Q: The target is an RNA polymerase sigma-70 region 4 domain-containing protein from Actinomycetaceae.

Target sequence: MSRTHVRAFRDHGWWGLELTVNGEIYHSQARRLDEISDIVADALNLLNIENHGFDLVIDVGSTAETIAQAKKLSRQAHELQARASQATREAAASLRSSGMTVREVAEIMELSPGRISKILQTA

Starting minibinder: SALKLFMKLAGEMPPGFYGYGEAIMHILREAKRTGRVEEAAELLREEFRAFKEELRVPDPEAVNAVLEMLIEALREEARQ

In silico complex, binder last:
């Protein structure tokens, strides 16, 4: 399973995008960082590569420690979200294995029954 | 494909190029959709000329080589 690794760097008013996937490096560009997810999806589709998500590193050059701190916090947020998703899947599976219905699991975990059903399908 | 080739070669272009890359990728994408290869070649030449002039590229022959590779890739793609 190969995830795409994206490095976004500043280039003359644009974000240059360096996409590393399956040992190859590809290039694209964005006006704003909030476009990157769609641009990466588009690029992978054009390359006929399945989209398994991506990791993002924002590279602002030799700039101050404040930017380094922002990058660190962004990485930590991504890691926490991944851990929370895994914990949610494990909890739902455990409750289901104990004999609870999807509706009961949803009530306990404070998620919708549809969400729980979807989580358990991908486990 | 011409689009895949461009995405690999864009990293070798001079600083400031990524702002032009969006227009170039659009031209390549439209050429694939419509099959109008020679029209796309003309648009690519215009975009590369603008980019070379705006950025005062030090080695315009290297940039021209990339342009010609893209045009040939478009022509080859259209023959299939």
């Amino acid at each position: 399973m190969s995830r795409t690794h994206v490095r976004a760097f500043r280039d003359h008013g644009w974000w240059g995008l360096e996409l590393t996937v399956n040992g190859e490096i590809y290039h694209s560009q964005a006006r704003r960082l909030d476009e990157i997810s769609d641009i990466v999806a588009d690029a992978l589709n054009l390359l006929n590569i399945e989209n398994h998500g991506f990791d993002l590193v924002i590279d602002v050059g030799s700039t101050a420690e404040t930017i380094a701190q922002a990058k660190k916090l962004s990485r930590q947020a991504h890691e926490l979200q991944a851990r929370a998703s895994q914990a949610t899947r494990e909890a739902a599976a455990s409750l289901r294995s104990s004999g609870m219905t999807v509706r009961e699991v949803a009530e306990i975990m404070e998620l919708s029954p549809g969400r729980i059903s979807k989580i358990l399908q991908t486990a | 494909s011409a689009l895949k080739l461009f995405m690999k070669l864009a990293g070798e272009m001079p600083p400031g190029f990524y702002g032009y890359g969006e227009a170039i990728m659009h031209i390549l994408r439209e050429a694939k959709r419509t099959g109008r290869v020679e029209e796309a070649a003309e648009l690519l030449r215009e975009e590369f000329r603008a980019f070379k002039e705006e950025l005062r590229v030090p080695d315009p022959e290297a940039v021209n080589a990339v342009l010609e590779m893209l045009i040939e890739a478009l022509r080859e793609e259209a023959r299939q």

A: All structures and binding outcomes here are computer predictions, not measurements.

Q: Does p.Ala10Met + p.Gly11Pro improve or worsen binding?

A: It improves predicted binding, so this design becomes the parent sequence. The binder's Ala10 rests against target His27, and the longer Met10 also reaches Ser28. Pro11 packs against His27, which Gly11 only grazed, and binder Arg29 gains contact with target Leu46. Fuller packing probably helps, though neither edit can be credited alone.

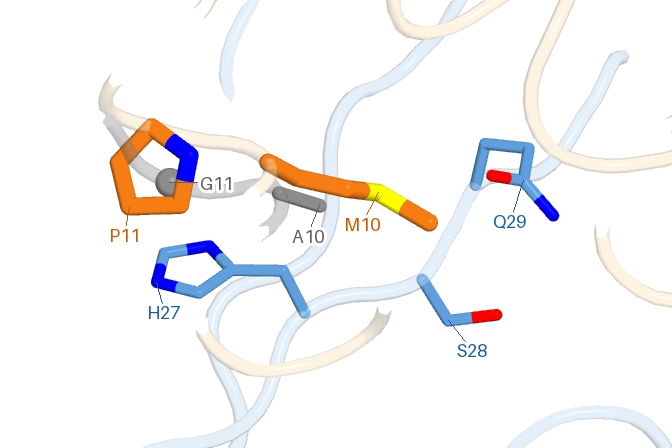
The p.Ala10Met + p.Gly11Pro edits, with old side chains gray, new ones orange, and target His27, Ser28 and Gln29 blue. The close-ups each come from a single predicted structure, whose polar contacts are dashed; the text goes by what most predictions agree on, which may be fewer bonds.

Q: What does p.Gly16Met + p.Glu22Ser do to the interaction?

A: It is predicted to loosen it greatly, leaving no reliable placement. In the parent sequence, the binder's Gly16 backbone hydrogen-bonds to target Asp11 and His12, while Glu22 lies against target Trp14 and Gln29. Methionine may distort the loop, or serine may offer too little surface.

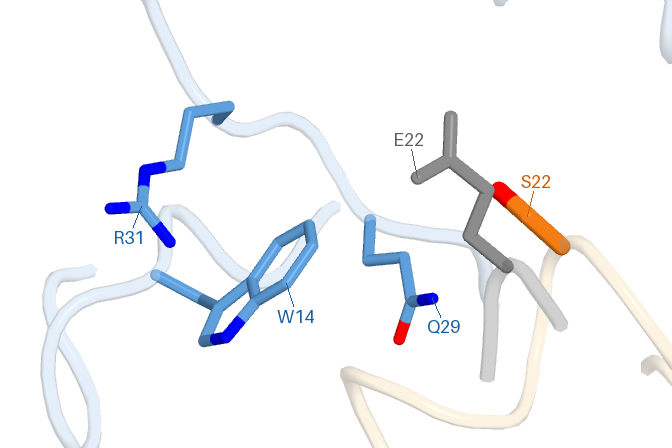
The p.Glu22Ser edit beside target Trp14, Gln29 and Arg31.

Q: Is binding lower or higher after p.Leu3Ile + p.Phe17Arg?

A: Much lower in the prediction, with no convincing complex. Binder Leu3 normally meets target Leu46, and the Phe17 backbone bonds to target Asp11. Altered branching or a new charge in the loop could disturb these contacts.

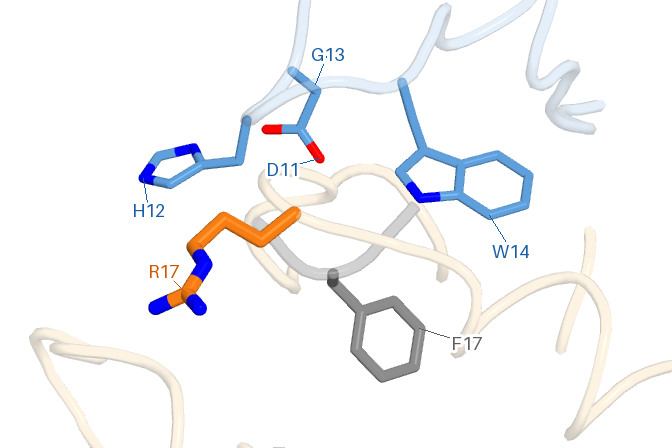
The p.Phe17Arg edit, overlaid on the parent's pose, near target Asp11, His12 and Trp14.

Q: Can you tell me whether p.Gly21Arg + p.Arg29Asp improves or worsens binding?

A: It sharply worsens predicted binding, and the binder's position becomes uncertain. Its Arg29 had a salt bridge to target Asp42 and contact with Leu46, so aspartate may introduce repulsion. Arginine may also crowd the spot where Gly21 skims target Gln29.

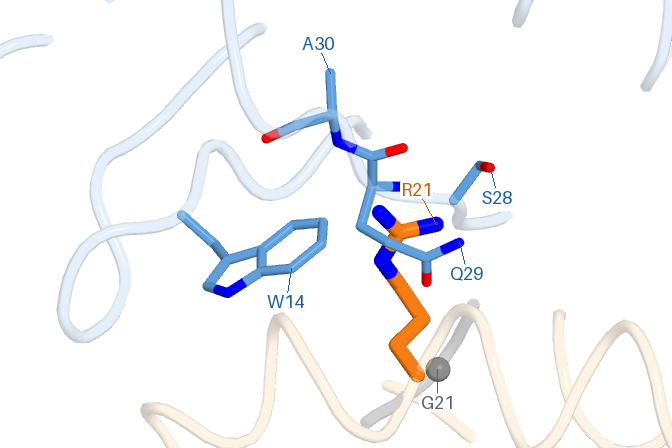
The p.Gly21Arg edit, overlaid on the parent's pose, near target Trp14, Ser28 and Gln29.

Q: Say what p.Tyr18Gln + p.Gly19Met does to the interaction.

A: It loosens the modelled interaction severely, with no dependable fit. Binder Tyr18 nestles among target Phe9, Asp11, Gly16, His27, Ser28 and Gln29, hydrogen-bonding to Asp11 and His27. Glutamine probably cannot replace that ring, and Met19 adds bulk near target Asp11 and Trp14.

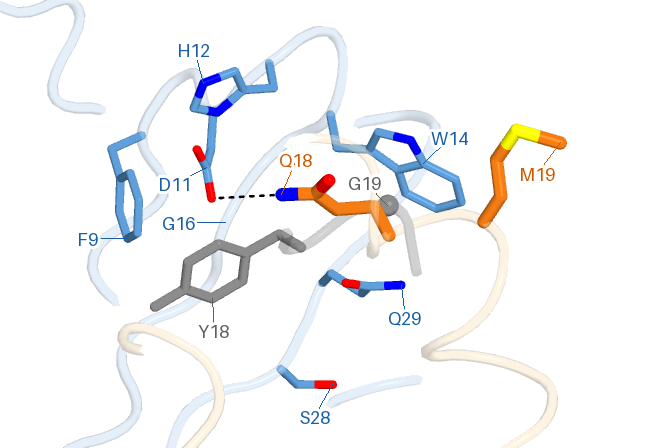
The p.Tyr18Gln + p.Gly19Met edits among target Phe9, Asp11, Trp14 and Gln29.

Q: Is binding lower or higher with p.Gly19Met + p.Glu22Leu?

A: Predicted binding is far lower, and no clear arrangement emerges. Methionine may not fit where binder Gly19 approaches the target, but Leu22 could also upset the packing against target Trp14 and Gln29.

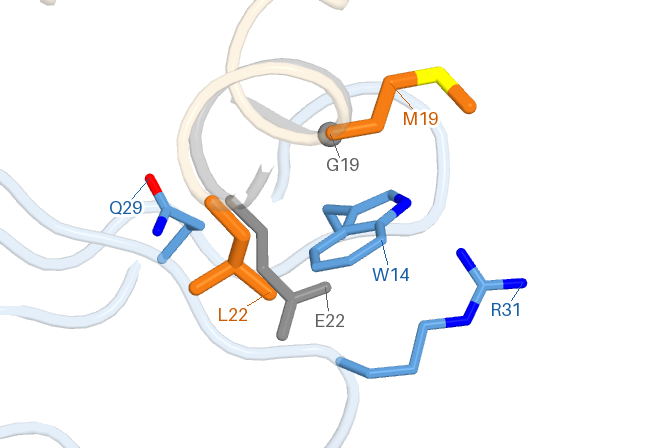
The p.Gly19Met + p.Glu22Leu edits with target Trp14, Gln29 and Arg31.

Q: Does p.Pro15Asp + p.Asn64Asp improve or worsen binding?

A: It worsens computed binding. Binder position 15 only brushes target Asp11 and His12 either way, and position 64 makes no lasting contact, but Tyr18 loses its packing against target His27. A more flexible loop, or an acid near Asp11, might be responsible.

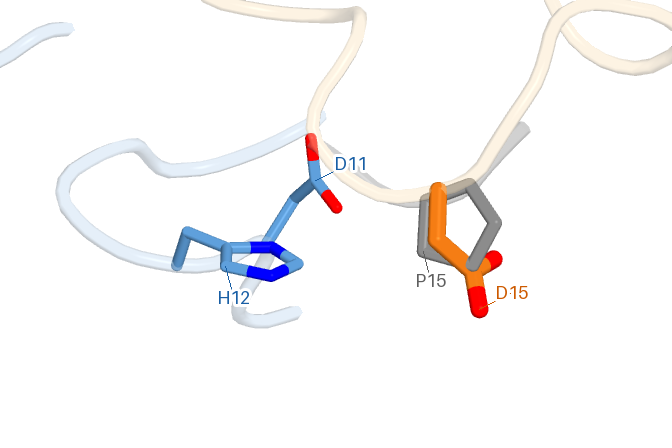
The p.Pro15Asp edit beside target Asp11 and His12.

Q: What does p.Tyr18Asn do to the interaction?

A: It is expected to loosen it drastically, with no trustworthy bound structure. This single edit isolates the binder's Tyr18. Small, polar asparagine presumably cannot span the target strands that the ring covers, from Phe9 across to His27 and Gln29.

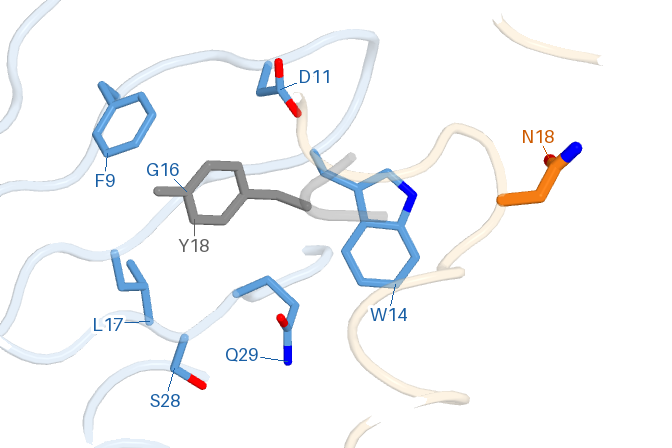
The p.Tyr18Asn edit, overlaid on the parent's pose, among target Phe9, Asp11 and Gln29.

Q: Is binding lower or higher after p.Gly16Leu + p.Gly21Gln?

A: Far lower as modelled, without a credible placement. Binder Gly16 may allow the backbone shape that bonds to target Asp11 and His12, and Gly21 may leave needed room by target Gln29. Either loss could explain it.

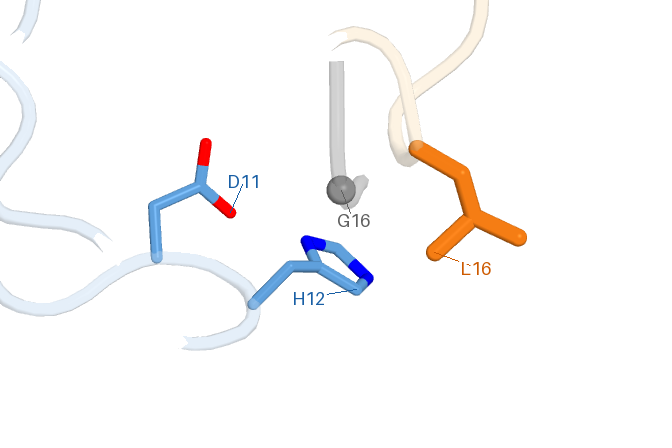
The p.Gly16Leu edit beside target Asp11 and His12.

Q: Does p.Phe17Tyr + p.Arg29Val improve or worsen binding?

A: It greatly worsens predicted binding. Binder Tyr17 lacks the backbone hydrogen bond that Phe17 makes to target Asp11. Val29 still touches target Leu46 but cannot form arginine's salt bridge to Asp42. Both polar links may matter.

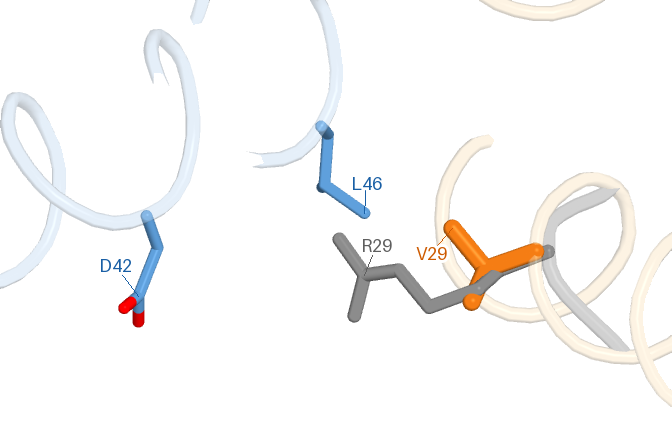
The p.Arg29Val edit beside target Asp42 and Leu46.

Q: Say what p.Glu22Pro does to the interaction.

A: It tightens the predicted interaction and joins the parent sequence. Binder Pro22 lies against target Trp14 and Gln29 just as Glu22 did, so the contacts do not explain the gain. A compact, uncharged ring may suit the tryptophan surface.

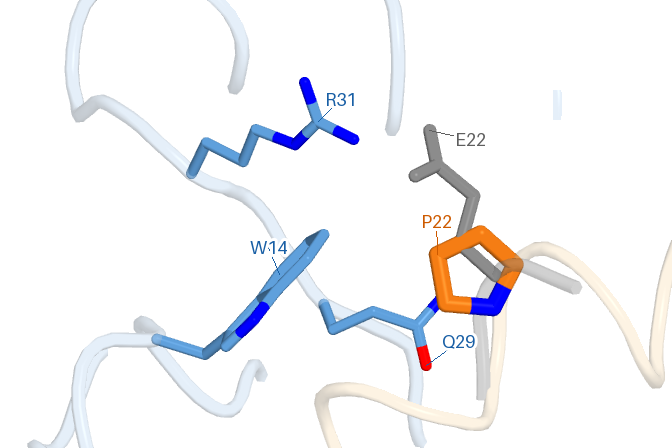
The p.Glu22Pro edit beside target Trp14, Gln29 and Arg31.

Q: Is binding lower or higher after p.Met7Leu + p.Lys8His?

A: Computed binding is much lower, and the complex is unresolved. Binder Met7 had packed against target Tyr26 and Leu47, with a backbone-to-backbone hydrogen bond to His27. Lys8 had touched Tyr26 and paired with target Glu24. Branched leucine may fit poorly, and shorter, mostly neutral histidine probably forfeits the salt bridge.

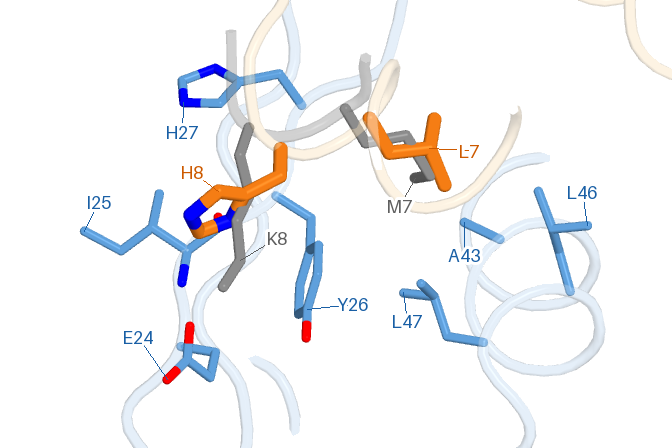
The p.Met7Leu + p.Lys8His edits near target Glu24, Tyr26, His27 and Leu47.

Q: Does p.Leu55Met + p.Met69Arg improve or worsen binding?

A: It improves predicted binding, and both edits enter the parent sequence. Binder Met55 just reaches target His12, where Leu55 had no consistent contact. Position 69 stays off the interface, and Met10 loses contact with target Ser28. These small shifts leave the gain unexplained.

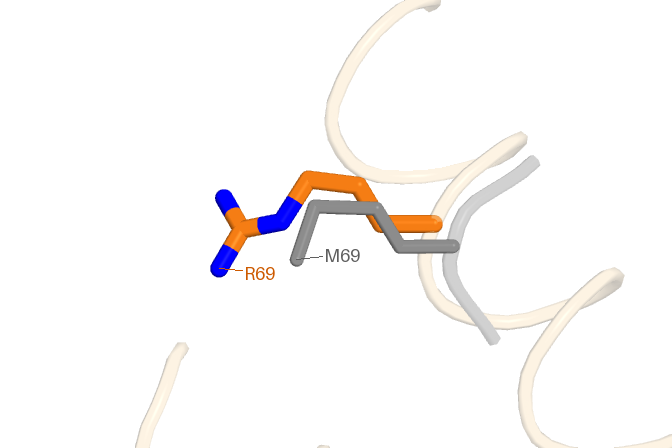
The p.Met69Arg edit, with no target residue close enough to draw.

Q: What does p.Tyr18His do to the interaction?

A: It loosens the modelled interaction. Binder His18 keeps most of tyrosine's packing and adds a hydrogen bond to target Asp11, but neither touches nor bonds to target His27. The smaller ring seems only a partial substitute.

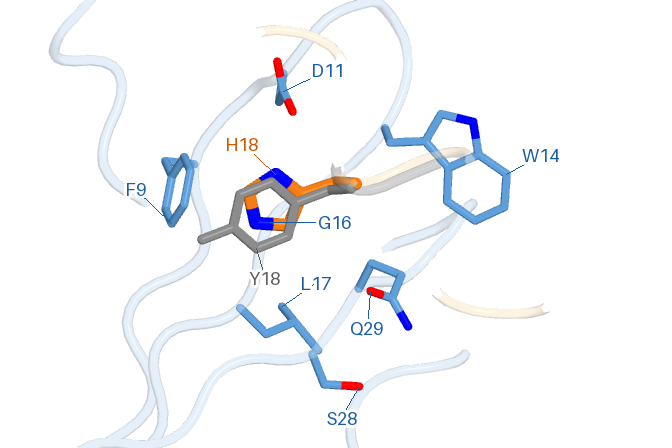
The p.Tyr18His edit among target Phe9, Asp11, Gly16 and Gln29.

Q: Is binding lower or higher after p.Lys8Arg?

A: Neither; predicted binding is essentially the same, and the parent sequence keeps Lys8. Arginine preserves the salt bridge to target Glu24 and the contact with Tyr26. It also packs against Glu24, and binder Met10 regains target Ser28, without evident benefit.

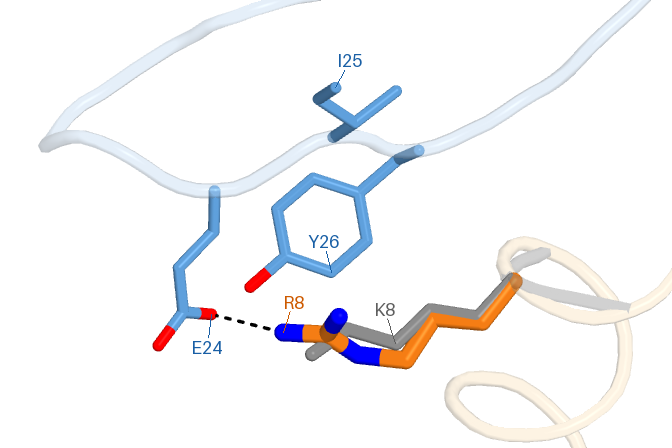
The p.Lys8Arg edit beside target Glu24, Ile25 and Tyr26.

Q: Does p.Pro11Ala + p.Met25Arg improve or worsen binding?

A: It worsens predicted binding. Binder Ala11 still meets target His27. Where Met25 made only glancing contacts, Arg25 hydrogen-bonds to target Ser28 and the His27 backbone, but binder Met7 loses target Leu47. The new bonds may not repay that loss, the cost of burying a charge, or the removal of proline.

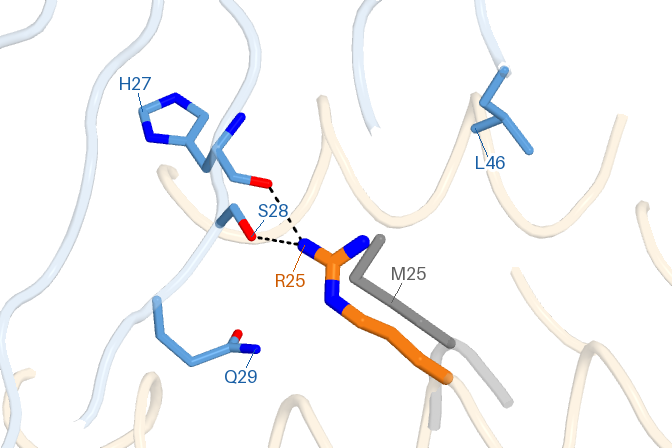
The p.Met25Arg edit near target His27, Ser28, Gln29 and Leu46.

Q: Which design is best overall?

A: The one carrying p.Ala10Met + p.Gly11Pro + p.Glu22Pro + p.Leu55Met + p.Met69Arg. It is predicted to bind far better than the start, with a confidently modelled interface.

Final sequence: SALKLFMKLMPEMPPGFYGYGPAIMHILREAKRTGRVEEAAELLREEFRAFKEEMRVPDPEAVNAVLERLIEALREEARQ

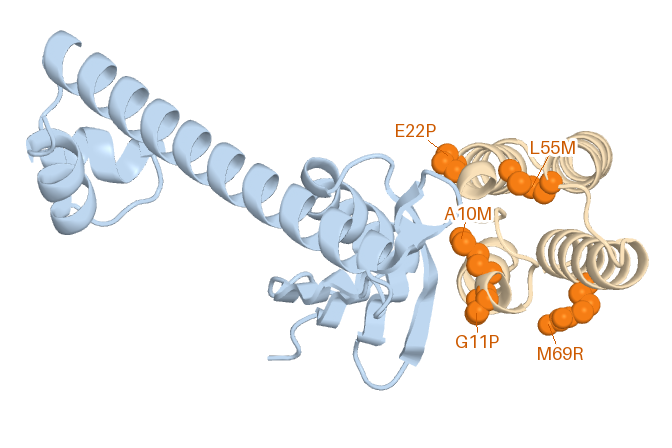
The final complex, with the target pale blue, the binder pale orange and changed side chains as orange spheres.

Q: What does this target want from a binder?

A: The predictions most clearly favor tyrosine at binder position 18, covering the target's strands and bonding to its His27. Nearby, they favor a Gly16–Phe17 binder loop whose backbone reaches target Asp11 and His12, and proline at 22 against target Trp14 and Gln29.

Along the binder's first helix, the favored design lays Leu3, Lys4 and Met7 across the hydrophobic patch of target Tyr26, Ala43, Leu46 and Leu47. Lysine or arginine at 8 pairs with target Glu24, while Met10 and Pro11 cover His27. In the second helix, Arg29 sits against target Leu46, near Asp42.

The predictions argue against shrinking the binder's Tyr18. Less certainly, because those edits come in pairs, they disfavor bulk in place of its Gly16, Gly19 or Gly21, acids at 15 or 29, and trading established packing for extra hydrogen bonds.